# Nanobody mutations against phosphoribosylglycinamide formyltransferase

A tyrosine in a glycine-rich loop marks this site on bacterial phosphoribosylglycinamide formyltransferase, an enzyme of purine synthesis. Every structure and binding outcome here is computed rather than measured.

Target: MIFKLGILASGNGTDLNAIYKEMDEGKMPGVEVAIVVSNVEGAPVLGKADARGLRTEFVNPNGKSKEDYDLELVSLMKEAEVDLVCLIGYMKVLTPVFVREFPRHIINVHPALLPKYGGHGWYGMKVHEEVLKNHEKETGMTVHYVDYGVDSGAMILQEKVAVAEDDTPETLKVKVQALEKKAYPEAIRLICKERTGKLGG

Starting nanobody: EVQLVESGGGVVQPGGSLRLSCAASGFTISDLIMYWYRQAAGIERELIASIFDDGSTHYVDSVKGRFTISRDNSENTMYLQMNSLRAEDTGLYYCATEGNGFWGGEDVWGQGTLVTVSS

Structure prediction before any mutation:
């Protein structure tokens, strides 16, 4: 059986490139990307997926309620027979309409050691800025399931990196992204193995 | 206080140019996905240009080749350079970014700057 990923992204989708790289290296047997969906016309993640021959969809949110928009997304993911929804730099907040259709089948990566720096008001660069402002000795990233709260679902993986005295928000971003590039594919492999008894075996 | 403030609108002849600015305060715009919208009288706002987290850009067909979106992270400001302006470019121009759990989940919008293209 093929374990099918559905991707939601708004921009470049940097961590998806790491997933592609591991697929090309044969490190994700039985896993494929079934569909890549963005809320933004011309998002780079769509062009990259199209160049790989993958199905891409731009779904325009303008003129739609948040719930009606998410119903269209549900339709697409179900039509593509998606087994796992992966949020990769997805800038819209999923409504309960979407979440209830994919219980424990939606994952996200957050550039912090959750529960710290999670929830409303926490985004990539702001996290790195606040880590430095608060003189934290370590930072990192968390891959977690998405439920009805912001960044509140069950943790799958967490990886840490030290904060150096001379770090800037930009250097922390690079350090944390390096962790994400390894951890997100690993989280997908763990979930696939748990649900199918395959992958990595 | 989280704010976007547009400026640089005005009256211009067909074929003329304007540069709009979108200054952000209360947050940093680097690595955010930022948008320009325009709204003509009696019509819903339309997305016309986007700048993505990797610095790449996208334009709708009606403005492609005439408008250029850019940002200056050191001034925390996004710009829209508008060249070869046409009467149909008249409208209110808004900058925006998505909230995504930030600021209570609401998108952030400017108040708009008026561009009038008239002969």
């Amino acid at each position: 059986m093929i374990f099918k990923l559905g991707i939601l992204a708004s921009g470049n989708g940097t961590d998806l490139n790491a997933i592609y790289k591991e697929m090309d290296e044969g490190k994700m047997p039985g896993v494929e990307v079934a569909i890549v969906v963005s809320n933004v016309e011309g998002a780079p993640v769509l062009g990259k997926a199209d160049a790989r021959g993958l199905r891409t969809e731009f779904v325009n949110p303008n003129g739609k309620s948040k719930e009606d928009y998410d119903l269209e997304l549900v339709s697409l993911m179900k039509e593509a027979e998606v087994d796992l929804v992966c949020l990769i730099g997805y800038m819209k907040v999923l409504t309960p309409v979407f979440v209830r259709e994919f219980p424990r089948h939606i994952i996200n990566v957050h550039p912090a050691l959750l529960p710290k720096y999670g929830g409303h008001g926490w985004y990539g660069m702001k996290v790195h800025e606040e880590v430095l402002k608060n003189h934290e000795k370590e930072t990192g990233m968390t891959v977690h399931y998405v439920d009805y709260g912001v960044d509140s679902g069950a943790m799958i993986l967490q990886e840490k990196v030290a904060v150096a005295e001379d770090d800037t928000p930009e250097t922390l971003k690079v350090k944390v992204q390096a962790l994400e590039k390894k951890a997100y594919p690993e989280a997908i492999r763990l979930i696939c193995k748990e649900r199918t008894g395959k992958l990595g075996g | 206080e989280v704010q976007l403030v547009e400026s640089g609108g005005g009256v211009v002849q067909p074929g003329g140019s304007l540069r709009l600015s979108c200054a952000a305060s209360g947050f940093t715009i680097s690595d955010l996905i930022m948008y320009w919208y325009r709204q003509a009288a009696g019509i819903e706002r339309e997305l016309i240009a986007s700048i993505f987290d990797d610095g790449s850009t996208h334009y709708v067909d009606s403005v492609k080749g005439r408008f250029t979106i850019s940002r200056d992270n050191s001034e925390n400001t996004m710009y829209l350079q508008m060249n070869s302006l046409r009467a149909e470019d008249t409208g209110l121009y808004y900058c925006a970014t998505e909230g995504n759990g930030f600021w209570g989940g609401e998108d952030v919008w400017g108040q708009g700057t008026l561009v009038t293209v008239s002969s």

Numbering is sequential along each chain, not by an antibody scheme. Each design mutates the running best, initially the starting nanobody, and is compared with it.

1. What do H58N and G101Y do? In CDR2, H58 lies against target E41 and G42, hydrogen-bonding to the E41 backbone, while G101 in CDR3 grazes target V93. Predicted binding is far weaker. No reliable pose emerges, and neither mutation can be singled out.

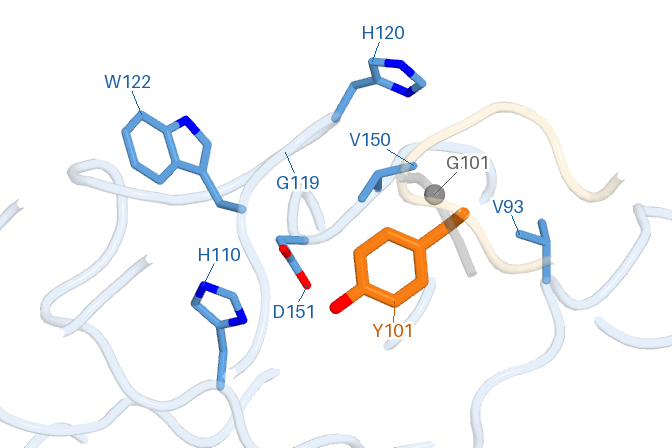
G101Y near target V93, H110 and H120, with the old side chain gray, the new one orange and target residues blue. Only one of the repeated predictions is pictured each time, with dashes for its possible hydrogen bonds; the text follows the consensus of the predictions, so the two can differ.

2. How do F27H and G105N fare? F27 in CDR1 only brushes target Y123, as G105 in CDR3 does target H120. The calculation favors the pair, which becomes the running best. H27 hydrogen-bonds to the Y123 backbone and rests against target Y123 and K126. N105 hydrogen-bonds to target H120 and the G121 backbone, and both it and binder N100 meet Y123. Polar side chains plausibly suit this loop's available backbone groups.

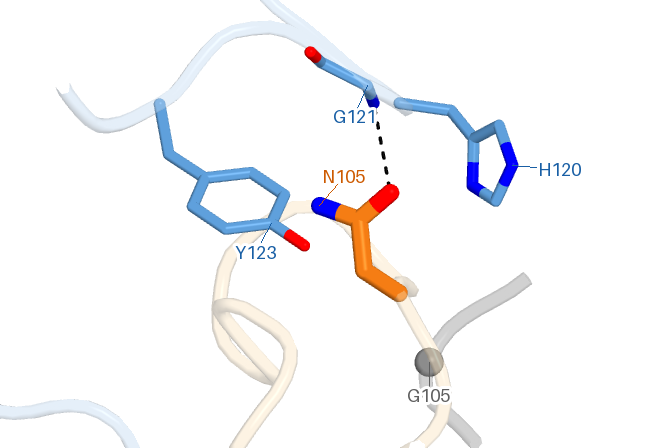
G105N beside target H120, G121 and Y123.

3. What follows from Y35W and G104A? Y35 in CDR1 sits against target V40, and G104 in CDR3 skims target H120. The pair is predicted to be very damaging, leaving no dependable pose. Both mutations add bulk, so crowding at either position is possible.

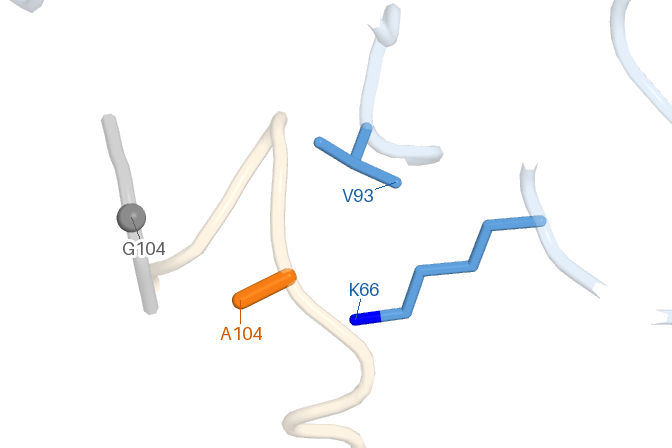
G104A laid onto the earlier pose, with target K66 and V93.

4. What about G99T and D107Q in CDR3? G99 lightly touches target M91 and Y123, and D107 just reaches target K92. The modelled interaction gets weaker. T99 gains nothing, and Q107 has no lasting contact. Binder H27 and E98 lose their hydrogen bonds to target Y123 and N39, and binder T28 leaves target M125, suggesting that the loops shift.

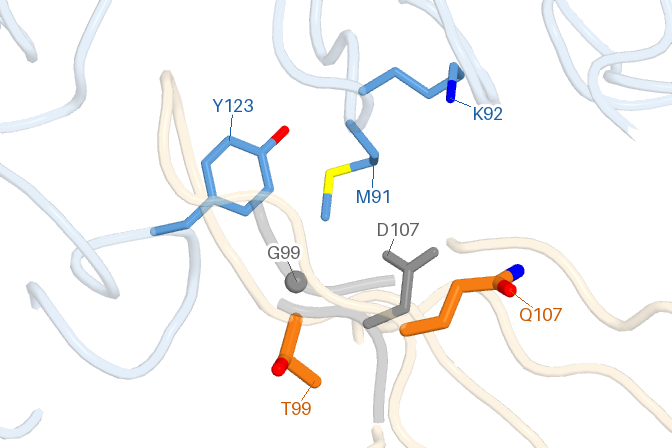
G99T and D107Q with target M91, K92 and Y123.

5. How does CDR3 respond to G99M and W103Y? G99 makes only glancing contact, whereas W103 hydrogen-bonds to target H110 and lies against it, L114, G118 and G119. The calculation strongly disfavors this design. M99 meets target Y123, but Y103 keeps only G119, and CDR1 loses contacts with target Y123 and M125. The smaller ring may fill its site poorly, or methionine may displace CDR1.

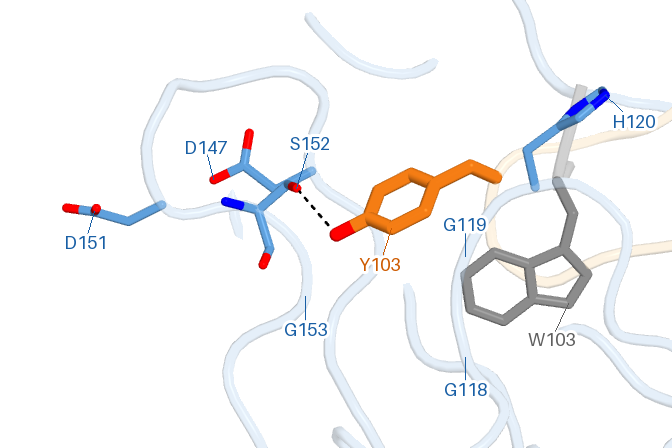
W103Y near target G118, G119 and H120.

6. What happens with I33T and E98Y? I33 in CDR1 contacts target S10, while E98 in CDR3 hydrogen-bonds to target N39 and leans on M91. The pair is expected to reduce affinity sharply, and the nanobody cannot be placed reliably. Lost nonpolar surface at 33 or a bulky ring at 98 could be responsible.

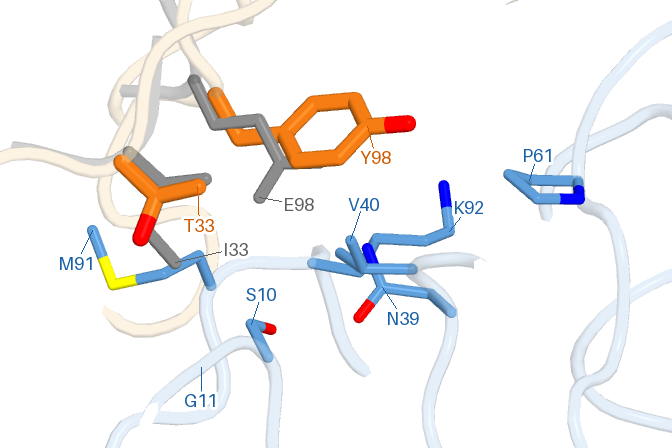
E98Y and I33T with target S10, N39 and M91.

7. What does the reversal H27F do alone? H27 hydrogen-bonds to the backbone of target Y123 and contacts Y123 and K126. Predicted binding is much weaker. F27 still meets Y123, but without the hydrogen bond or K126. Binder N100 also leaves target M91, although binder F102 gains target N108. Histidine's ring nitrogens probably supply an anchor that phenylalanine cannot.

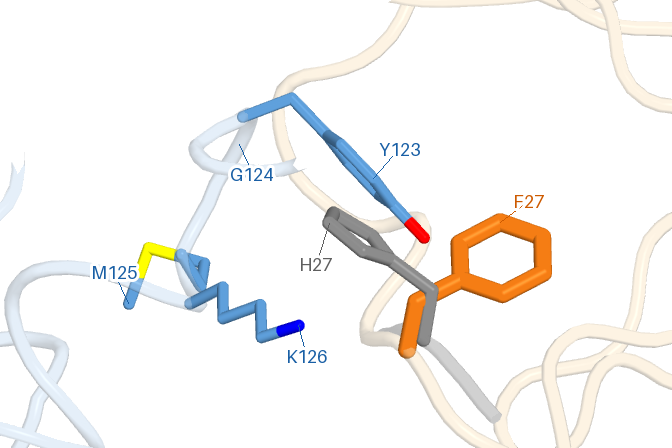
H27F beside target Y123 and K126.

8. How does T28R fare in CDR1? T28 touches target M125 and hydrogen-bonds to E129. The mutation is strongly disfavored by the calculation. Yet R28 keeps M125, reaches target P169 and forms salt bridges with E129 and E170, while binder F102 gains target N108. Binder D53 and N105 lose packing against target N12 and Y123. Arginine may shift the nanobody, but the contacts do not readily explain so large a drop.

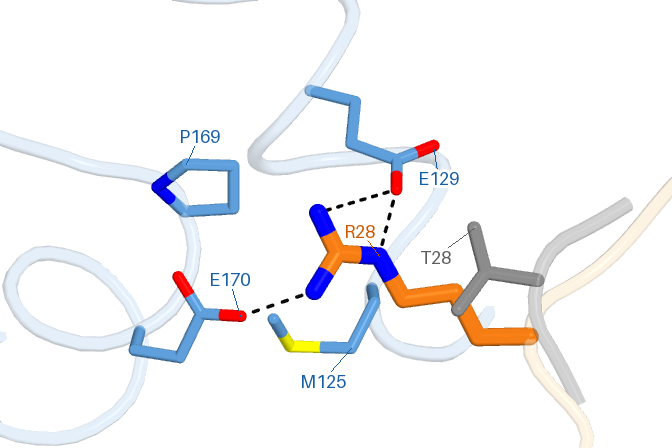
T28R with target M125, E129, P169 and E170.

9. What does the reversal N105G do alone? N105 hydrogen-bonds to target H120 and the G121 backbone and lies against H120 and Y123. The mutation is predicted to be tolerated, with about the same outcome, and the running best keeps N105. Glycine merely brushes H120, so asparagine's contacts seem dispensable. Together, the reversals point to H27 as the source of design 2's gain.

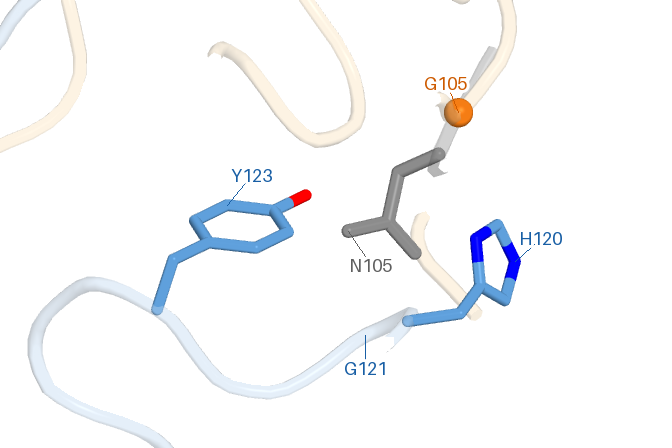
N105G beside target H120, G121 and Y123.

10. What comes of D31Q and F102I? D31 in CDR1 touches target M125 and forms a salt bridge with K173, while F102 in CDR3 rests on target H144 and V146. The modelled interaction gets far weaker, with no trustworthy pose. Losing the charge, the aromatic ring or both could account for it.

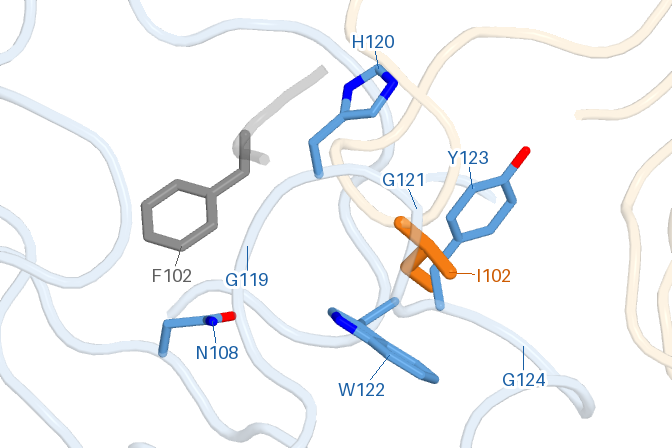
F102I laid onto the earlier pose, near target N108, H120 and W122.

11. What is the effect of D53N in CDR2? D53 sits against target N12 and hydrogen-bonds to its backbone. The mutation is predicted to be highly damaging, and no clear pose results. Since the shape hardly changes, the carboxylate probably matters, perhaps as a stronger acceptor for a backbone NH.

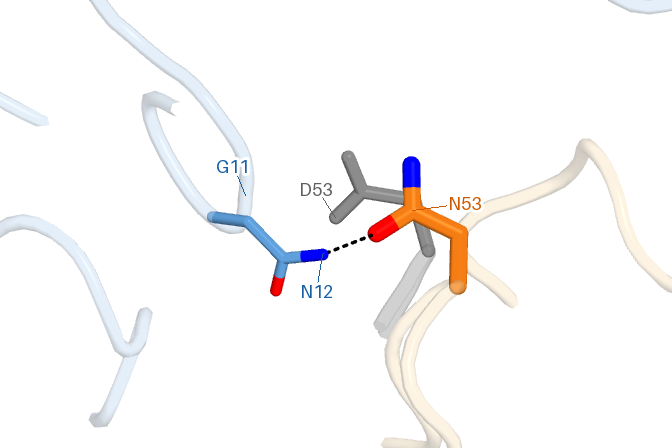
D53N next to target G11 and N12.

12. What about W103H with N105K? W103 spans target H110, L114, G118 and G119, and N105 engages target H120, G121 and Y123. The pair is expected to reduce affinity. H103 meets H120 instead, K105 finds no stable partner, and binder F102 leaves target H144 and V146. Tryptophan may help seat CDR3, though lysine's effect cannot be separated.

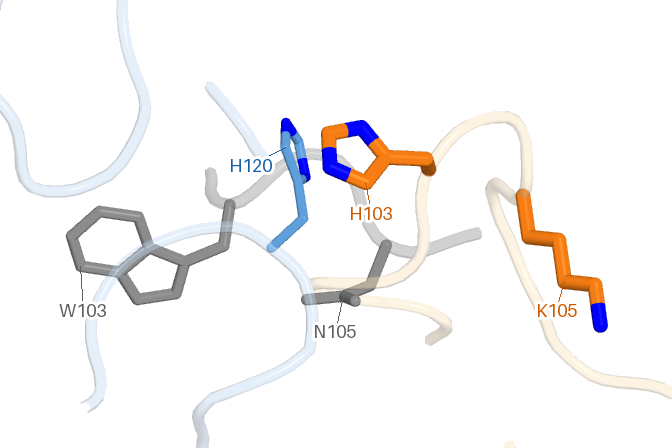
W103H and N105K near target H120, with the earlier binder laid onto the new pose.

13. How does G99E fare alone? G99 only skims target M91 and Y123. Predicted binding is far weaker, and the pose is uncertain. Designs with threonine and methionine here are also disfavored, so limited room or a need for glycine's backbone flexibility is a likelier common cause than charge.

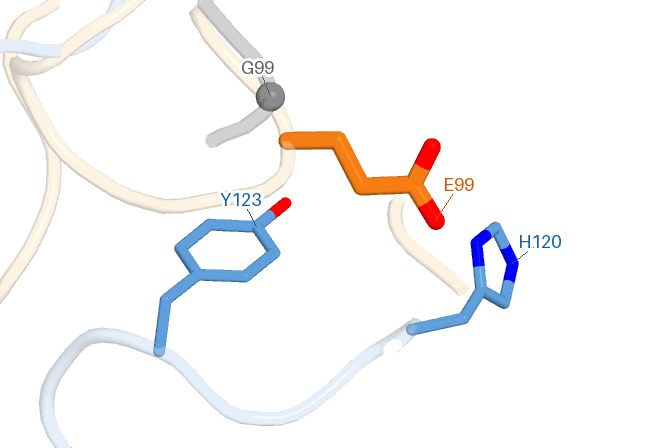
G99E laid onto the earlier pose, near target H120 and Y123.

14. What does Y35F do? The ring of Y35 lies against target V40. The mutation is expected to enhance affinity and joins the running best. F35 keeps V40, and binder I33 gains target G11. The hydroxyl may have been costly to bury beside a nonpolar valine.

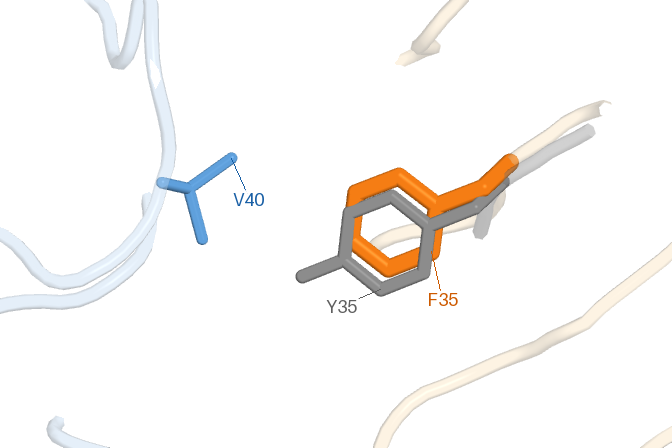
Y35F beside target V40.

15. What follows from G104Q and N105M? G104 grazes target H120, while N105 hydrogen-bonds to target H120 and G121 and touches Y123. The calculation disfavors the pair. Q104 meets target V93 and hydrogen-bonds to Y148, M105 rests on target G121 and Y123, and binder E106 forms a salt bridge with target K66. However, binder N100 leaves target M91. Replacing glycine may distort CDR3, but the contacts leave the cause open.

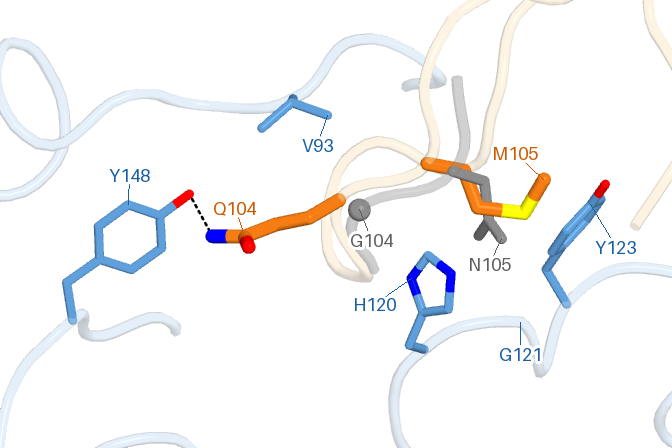
N105M and G104Q with target V93, G121, Y123 and Y148.

The overall best is design 14, carrying F27H, Y35F and G105N. Its predicted binding is far stronger than the starting nanobody's, with moderate confidence in the modelled interface.

Final nanobody: EVQLVESGGGVVQPGGSLRLSCAASGHTISDLIMFWYRQAAGIERELIASIFDDGSTHYVDSVKGRFTISRDNSENTMYLQMNSLRAEDTGLYYCATEGNGFWGNEDVWGQGTLVTVSS

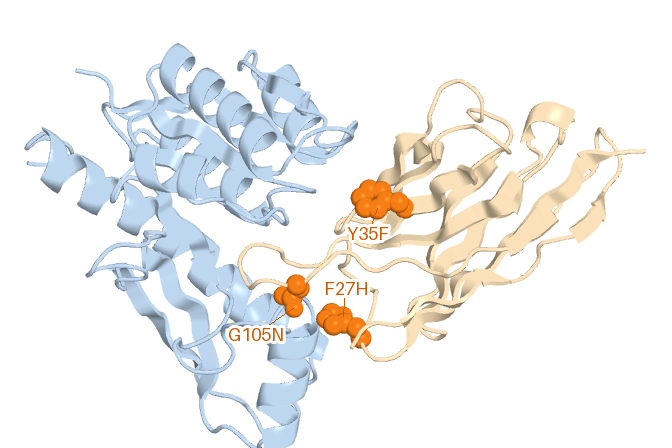
The final complex, with the target pale blue, the binder pale orange and side chains that differ from the start as orange spheres.

In CDR1, the predictions favor histidine at 27 to bond with the target Y123 backbone, threonine over arginine at 28 beside target E129, and phenylalanine at 35 against target V40. They also favor aspartate at 53 for the target N12 backbone, and glycine at 99. Position 105 accepts asparagine or glycine.

Evidence from paired mutations is less direct, but supports keeping the binder's acidic D31 and E98, nonpolar I33, aromatic H58, F102 and W103, and flexible G101 and G104. The calculations argue against enlarging those glycines, neutralizing D53, or adding long side chains that gain new contacts while loosening existing ones.